# Cys-tRNA(Pro)/Cys-tRNA(Cys) deacylase: minibinder interface notes

## The target and its site

The target is Cys-tRNA(Pro)/Cys-tRNA(Cys) deacylase from a Dehalococcoidia bacterium, a member of an enzyme family that strips wrongly attached cysteine from tRNA. The binder is a 65-residue minibinder. Everything here, structures and outcomes alike, is computed: binding is predicted from how a model scores the interface, and nothing has been measured.

Target sequence: MASGTRRKLQSQRKLESMGVAYELVTFDPSIRAAELVAAAAGEDPAAVFKTLVVVDVRPGIRPILAVVPSNRELDLKLLAKHMSTRKLTMASHAEAERLTGLKVGGISALVLAGRGWPVFLDASAQGHDSILVSGGERGVDLRLAPADFIRVTGSVLVGLTA

Starting binder: MNLFEKGLEAAEKRLKRLKKEDPEEYRELKEQVKALRRLYEKNPGQSKRIEKIFFRLVTNPHFYE

Folding the sequences together gives this model.
Amino acid sequence: MASGTRRKLQSQRKLESMGVAYELVTFDPSIRAAELVAAAAGEDPAAVFKTLVVVDVRPGIRPILAVVPSNRELDLKLLAKHMSTRKLTMASHAEAERLTGLKVGGISALVLAGRGWPVFLDASAQGHDSILVSGGERGVDLRLAPADFIRVTGSVLVGLTA
Amino acid sequence: MNLFEKGLEAAEKRLKRLKKEDPEEYRELKEQVKALRRLYEKNPGQSKRIEKIFFRLVTNPHFYE
């Protein structure tokens, strides 16, 4: 087994199995804020996307993943309007980790794609040839085309930021 | 004193409290501060952006989105 090439992330395996081109981008795993990841990777912060866990105030409803640029904030009112009647709140960091099984700073819509949770991608993603998203582990992002991200995650493009 | 230095002061105060109160968070914040100091030093062209984010990180208990 070749050292360093044997351990692929679940997200990498998923993309490869679907024939999706991507680039592995690594950085200090102690850097958790996506906007600082953009600085560390020398990337436009508008092209680095963070994955936020949104929950319904009613119990037993599946979480929602909102994927937005690192330099913007999710507007829950815009998301709620698209969902048509749901009362939504941001998951706390502890709740997000419990729901996803992933650490904050490593929450990945690519890893979570098989959960059947709705995924929304901020419409600004269409303005980029490629975007960076978490690979599911702190210190690892994956760069891929927005169209491929949508195909893998089943995400819906909508305006999510003010 | 610039905003990054103010962030370091805030981080030191927070780390002193955390060392006794929450050793795991102490270790995590300590490593984050080290990584961010290196990032700041390596990226003088982004210093204003990095120092704003760093200050938010150390002063905001919900620093992550």
């Amino acid at each position: 087994m070749a050292s360093g090439t044997r351990r692929k992330l679940q997200s990498q395996r998923k993309l490869e199995s679907m024939g999706v081109a991507y680039e592995l981008v690594t950085f200090d795993p102690s850097i958790r804020a996506a906007e600082l990841v953009a600085a560390a990777a020398g990337e436009d912060p508008a092209a680095v996307f963070k994955t936020l866990v949104v929950v319904d105030v009613r119990p037993g409803i599946r979480p929602i993943l909102a994927v937005v640029p690192s330099n913007r904030e999710l507007d829950l009112k815009l998301l709620a309007k698209h969902m048509s009647t749901r009362k939504l709140t941001m998951a706390s960091h502890a709740e997000a980790e419990r729901l996803t099984g992933l650490k904050v700073g490593g929450i990945s819509a690519l890893v979570l794609a098989g959960r059947g949770w709705p995924v929304f991608l901020d419409a600004s993603a269409q303005g980029h040839d490629s975007i960076l998203v978490s690979g599911g582990e702190r210190g690892v992002d994956l760069r891929l085309a927005p169209a491929d991200f949508i195909r893998v995650t089943g995400s819906v493009l909508v305006g999510l930021t003010a | 004193m610039n905003l990054f230095e103010k962030g370091l002061e805030a981080a030191e105060k927070r780390l002193k409290r955390l060392k006794k109160e929450d050793p795991e968070e102490y270790r995590e914040l300590k490593e984050q501060v080290k990584a961010l100091r290196r990032l700041y030093e390596k990226n003088p062209g982004q210093s204003k952006r990095i120092e704003k984010i760093f200050f938010r990180l150390v002063t905001n208990p919900h620093f992550y989105e």

The site mixes charge and grease. Target loops supply positive charge at Arg32, Lys103 and Arg138, while a target helix offers Leu36, Ala39 and Ala40, with Glu35 beside them. In the starting model, the binder's helix 2 sets Glu28 against the arginines and Leu36 and Leu39 against the greasy patch. Its helix 3 adds Ile50, Ile53 and Arg56, and its C-terminal tail lies near the target's Ala33, Lys50 and His93.

Each candidate below is the baseline, meaning the best design so far, plus one or two swaps. The starting binder is the first baseline.

## Helix 2 charge, helix 3 and the tail

The first candidate carries E28Q and I50V. In the baseline, Glu28 on helix 2 forms salt bridges with the target's Arg32 and Arg138, and Ile50 on helix 3 rests against the target's Ala39. Judged against the baseline, the double variant's predicted hold on the target is looser, so the baseline stays. The model no longer places this binder with confidence, so there are no new contacts to read. Glutamine has no charge to offer two arginines, which may be part of the reason, but I50V came along and the loss can't be divided.

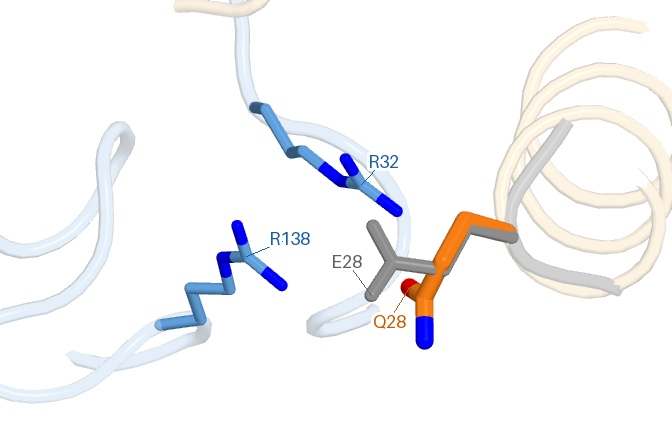
Close-up of E28Q, laid onto the earlier design's pose, with target residues Arg32 and Arg138; the old side chain is gray, the new one orange and the target blue. Throughout, dashed lines are the polar contacts of just the one model drawn; the text follows the consensus of the predictions, so the two can differ.

The next candidate tries Y64A in the tail. Tyr64 lies against the target's His93 and Val104, and its backbone hydrogen-bonds to His93. One would expect the Y64A variant to bind the target about as tightly as the baseline, which is kept. Ala64 only grazes His93, but the neighbouring Glu65 now rests against that histidine. That new contact may make up for the lost aromatic ring.

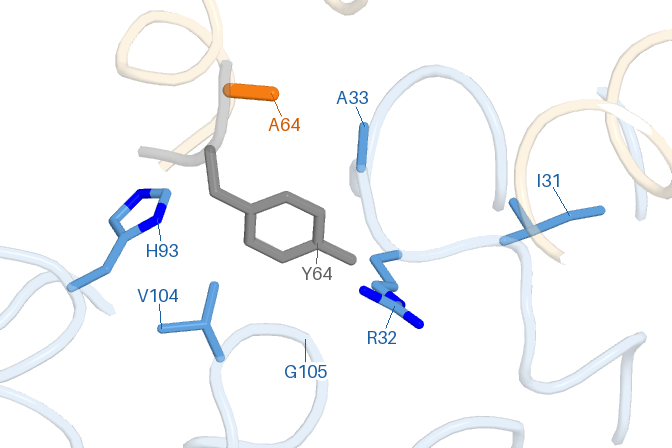
Close-up of Y64A, with target residues Ile31, Arg32, Ala33, His93, Val104 and Gly105.

## The middle of helix 2 and the end of the tail

This candidate pairs Q32H with Q46R. Gln32, on helix 2, makes only light contact with the target's Ser30 and Arg32. Gln46, in the loop before helix 3, lies against the target's Ala39 and hydrogen-bonds through its side chain to that residue's backbone. By the model's reckoning, the double variant is a weaker binder than the baseline, which stands. Neither new residue gets a trustworthy placement. Arginine is bulkier than glutamine and charged, which may not suit the spot beside Ala39, but the two swaps can't be told apart here.

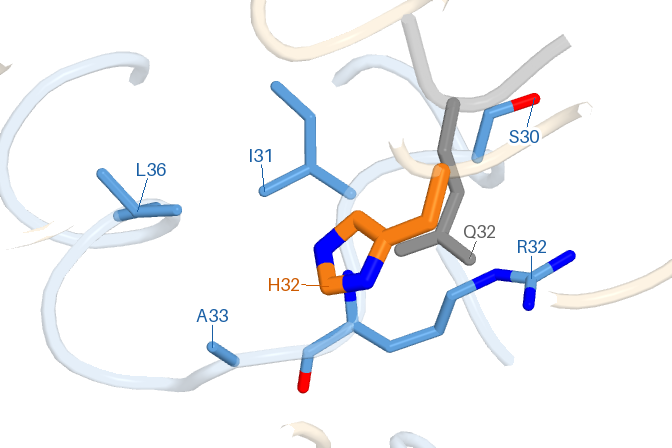
Close-up of Q32H, with target residues Ser30, Ile31, Arg32, Ala33 and Leu36.

Q32T then tests position 32 alone, starting from the same light touch on Ser30 and Arg32. The swap leaves the binder's predicted hold on the target looser than the baseline's, and it is dropped. The model again gives no reliable pose. Threonine is polar but shorter than glutamine, so it may fall short of the target; the old contacts are too slight to explain the loss by themselves.

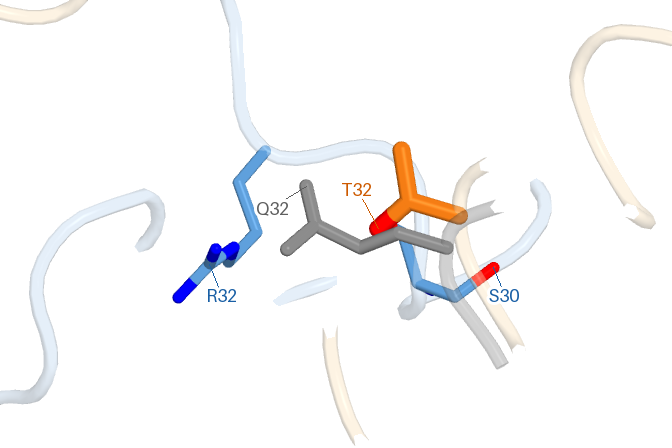
Close-up of Q32T, with target residues Ser30 and Arg32.

E65H changes the binder's last residue. Glu65 hydrogen-bonds through its side chain to the backbone of the target's Ala34 and lies along the target's Lys50. Per the run, E65H appears to be neutral for predicted binding, and the baseline is unchanged. His65 keeps a link to Ala34, now from backbone to backbone. That bond may stand in for the one the glutamate side chain made.

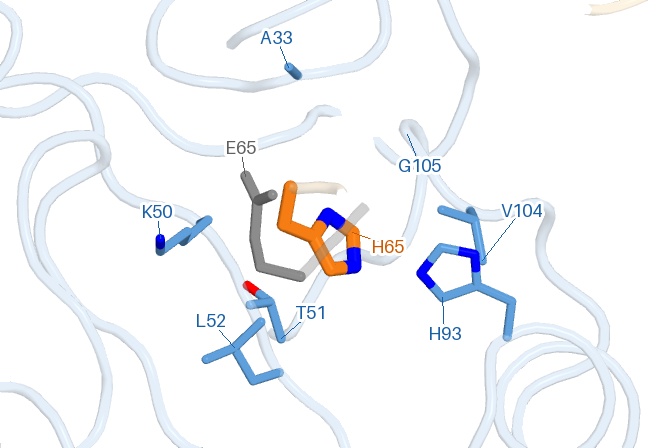
Close-up of E65H, with target residues Ala33, Lys50, Thr51, Leu52, His93, Val104 and Gly105.

## Across helices 2 and 3

The next candidate joins A35V on helix 2 to R56L on helix 3. Ala35 sits against the target's Ser30, and Arg56 forms a salt bridge with the target's Glu35. Where both swaps are made, this binder's predicted affinity slips, and neither is carried forward. No dependable pose comes back. Leucine can't answer the charge of Glu35, a plausible cause, though the bulkier Val35 may share the blame.

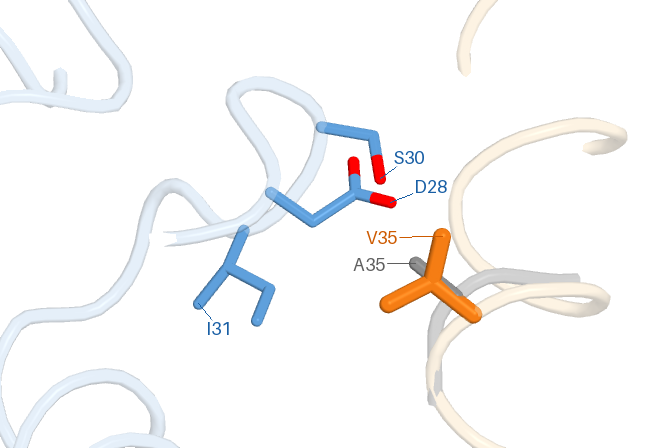
Close-up of A35V, with target residues Asp28, Ser30 and Ile31.

Q32L returns to position 32, where the baseline's Gln32 still only brushes Ser30 and Arg32. Judged against the baseline, the Q32L variant's predicted hold is looser, and the baseline remains. The pose is once more uncertain. Leucine is close to glutamine in size but can't hydrogen-bond, while threonine can but is shorter; the position may want both reach and polarity.

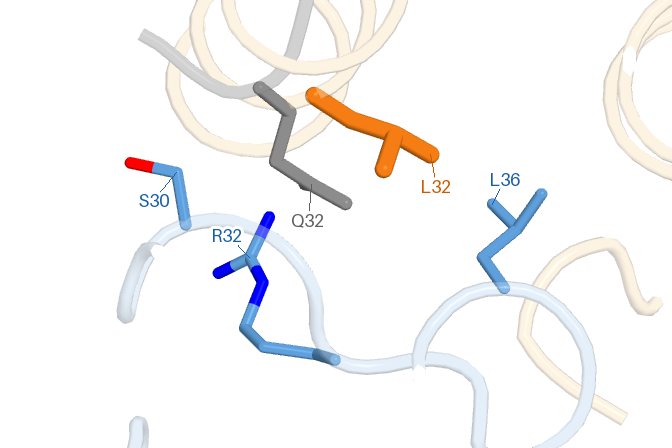
Close-up of Q32L, with target residues Ser30, Arg32 and Leu36.

E28W puts a large aromatic residue where Glu28 bridges the target's Arg32 and Arg138. One would expect the E28W variant to bind the target more weakly than the baseline, which holds its place. The model can't settle on a pose. Tryptophan, like glutamine, brings no negative charge to this pair of arginines, and that is the likeliest reason.

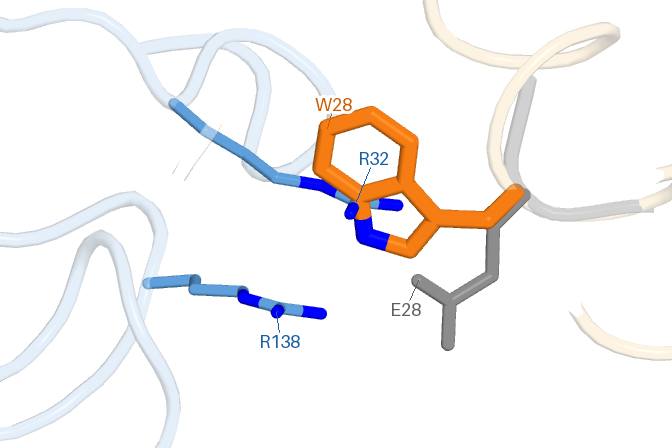
Close-up of E28W, laid onto the earlier design's pose, with target residues Arg32 and Arg138.

R56Y tests Arg56 alone, the partner of the target's Glu35. By the model's reckoning, the R56Y variant is a weaker binder than the baseline, so Arg56 stays. The variant has no well-defined pose. Tyrosine has no positive charge to pair with Glu35, and the same holds for the leucine tried earlier alongside A35V.

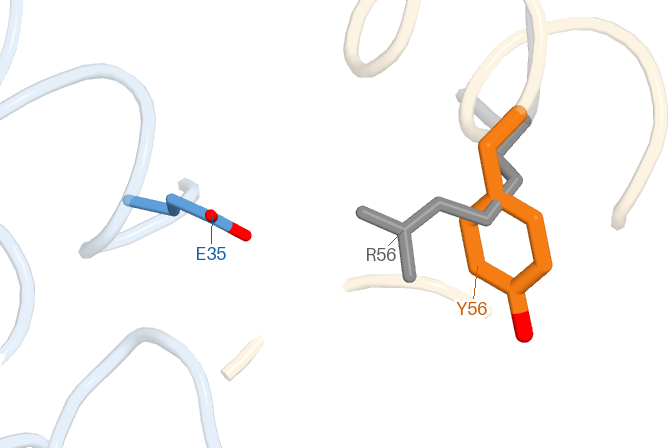
Close-up of R56Y, with target residue Glu35.

## The helix 3 face and the loop before it

I53V trims one carbon from a helix 3 side chain that sits against the target's Glu35 and Leu36. The swap leaves the binder's predicted hold on the target far tighter than before, and I53V becomes part of the new baseline. Val53 touches the same two residues. The new contacts lie on helix 2: Glu24 bridges to Lys103, Glu25 bridges to Arg32, and Gln32's side chain hydrogen-bonds to Arg32's backbone. The slimmer valine may let the helices settle better, but the contacts don't show how.

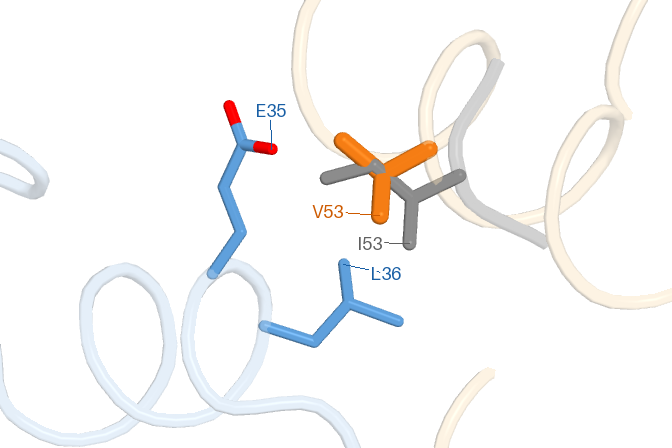
Close-up of I53V, with target residues Glu35 and Leu36.

Q46H is made on this new baseline, where Gln46 still lies against the target's Ala39 and hydrogen-bonds to its backbone. Per the run, Q46H appears to compromise predicted binding badly, and it is not kept. His46 holds no lasting contact with the target, and Gln32's bond to the Arg32 backbone goes too. Histidine's ring is a different shape from glutamine's flexible amide chain and may not meet the Ala39 backbone.

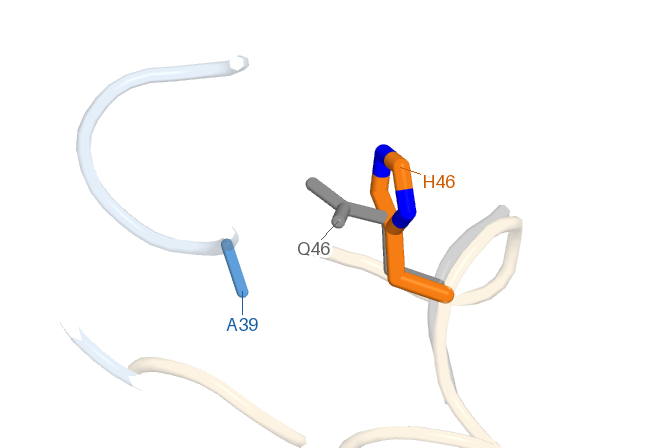
Close-up of Q46H, with target residue Ala39.

## The tail and its neighbours

This candidate combines L29F with Y64A. Leu29, on helix 2, just grazes the target's Arg32. In the present baseline, Tyr64 rests against the target's Arg32, Ala33 and His93. Where both swaps are made, this binder's predicted affinity climbs, and the pair joins the baseline. Phe29 still only grazes Arg32. Ala64 now sits against Leu52, and its backbone hydrogen-bonds to Lys50. Elsewhere, Glu28 gains a salt bridge with Lys103, Gln32's side chain bonds to Ala33's backbone and Glu65 settles against Arg32, while Phe63 leaves Ala33. The small alanine may let the tail lie differently, but no variant here separates the two swaps.

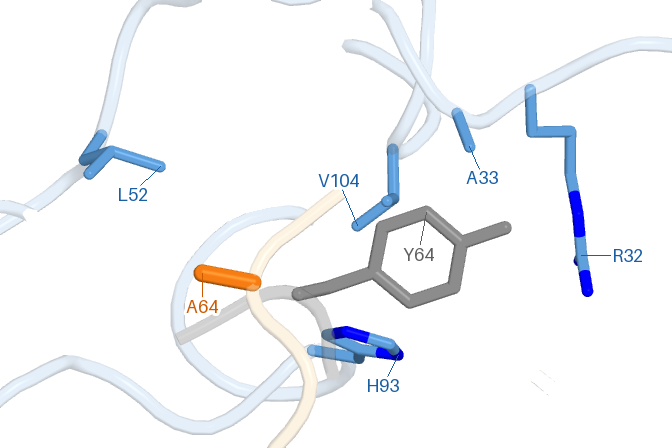
Close-up of Y64A, with target residues Arg32, Ala33, Leu52, His93 and Val104.

Q46H comes up again on the updated baseline, with Gln46 making the same contacts to Ala39. Judged against that baseline, the Q46H variant's predicted hold is much looser, and Gln46 is retained. His46 again finds no stable partner on the target. The explanation offered before, a poor match to the Ala39 backbone, still fits.

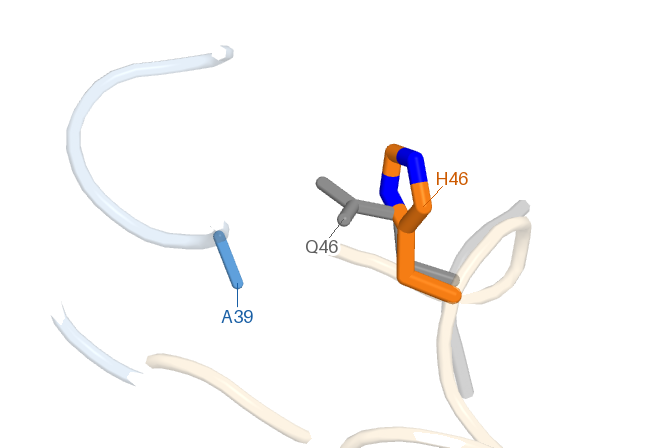
Close-up of Q46H, made on the updated baseline, with target residue Ala39.

H62K and F63Y are tried together. His62 has no lasting contact with the target, and Phe63 only skims Ala33 and His93. One would expect this double variant to bind the target far more weakly than the baseline, which stays put. Neither new residue makes a lasting contact. Also gone are Gln32's bond to Ala33, Ala64's backbone bond to Lys50 and Glu65's packing against Arg32. Tyrosine's added hydroxyl may suit this spot less than plain phenylalanine, but Lys62 could equally be at fault.

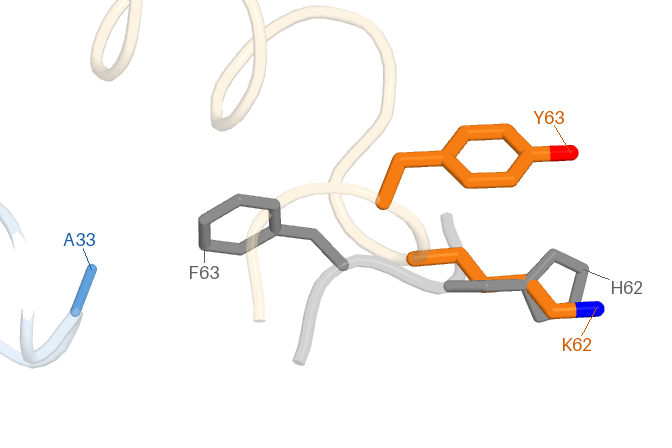
Close-up of F63Y and H62K, with target residue Ala33.

## The acidic side of helix 2

E28D is paired with H62K. Glu28 now bridges three target residues, Arg32, Lys103 and Arg138, while His62 still touches nothing steadily. By the model's reckoning, the double variant is a weaker binder than the baseline, and neither swap is adopted. Asp28 keeps only the bridge to Arg138, Lys62 adds no contact, and Gln32 loses its bond to Ala33. Aspartate has the same charge on a shorter arm, so it may not reach all three partners, though H62K may contribute.

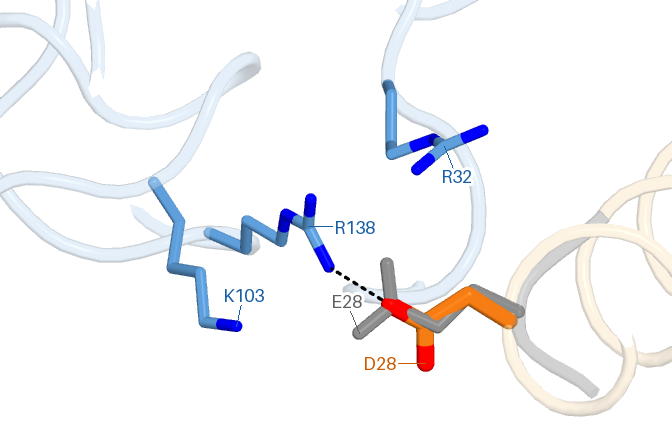
Close-up of E28D, with target residues Arg32, Lys103 and Arg138.

E31A removes an acid that does no more than graze the target's Ser30. The swap leaves the binder's predicted hold on the target about as it was, and the baseline is not replaced. Ala31 grazes Ser30 in the same way. Gln32 gains packing against the target's Ile31, while Arg49 loses a salt bridge with Glu35. With so little contact at position 31 to begin with, its charge probably matters little.

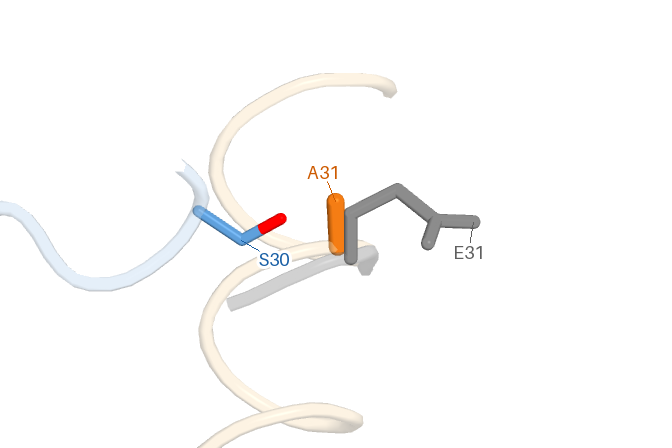
Close-up of E31A, with target residue Ser30.

## The best design

The best design overall is the starting binder with I53V, L29F and Y64A. It is predicted to bind far more tightly than the start.

Final binder: MNLFEKGLEAAEKRLKRLKKEDPEEYREFKEQVKALRRLYEKNPGQSKRIEKVFFRLVTNPHFAE

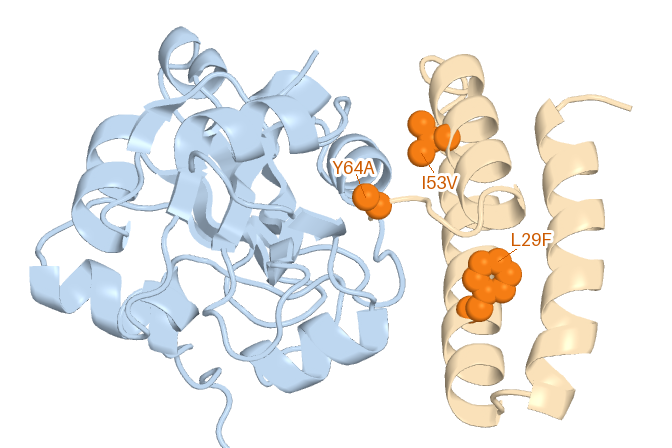
The whole final complex, with the target in pale blue, the binder in pale orange and the side chains that differ from the start as orange spheres.

## What this target wants from a binder

The predictions favor a long acid at position 28, facing the target's Arg32, Lys103 and Arg138. Neutral replacements do worse, and so does the shorter aspartate, although only tryptophan was tested alone. Glu24 and Glu25 add negative charge nearby in the final model, but neither was varied.

Position 32 favors glutamine, long and able to hydrogen-bond; threonine and leucine each fail alone. Position 46 also favors glutamine, against the backbone of Ala39, and histidine there is costly on two baselines. Position 56 favors a positive charge facing the target's acids: Glu35 at first, Glu73 in the final model.

Against Glu35 and Leu36, position 53 favors valine over the slightly larger isoleucine. Leu36, Leu39 and Ile50 of the binder cover the target's greasy patch, but no swap tests any of them alone.

The tail is more forgiving in places. Alanine at 64 is neutral on the starting binder and part of a gain later, shared with L29F. Histidine at 65 is neutral on the starting binder, though Glu65 makes more contacts in the final model, so that tolerance may not carry over. Changing 62 and 63 together is best avoided.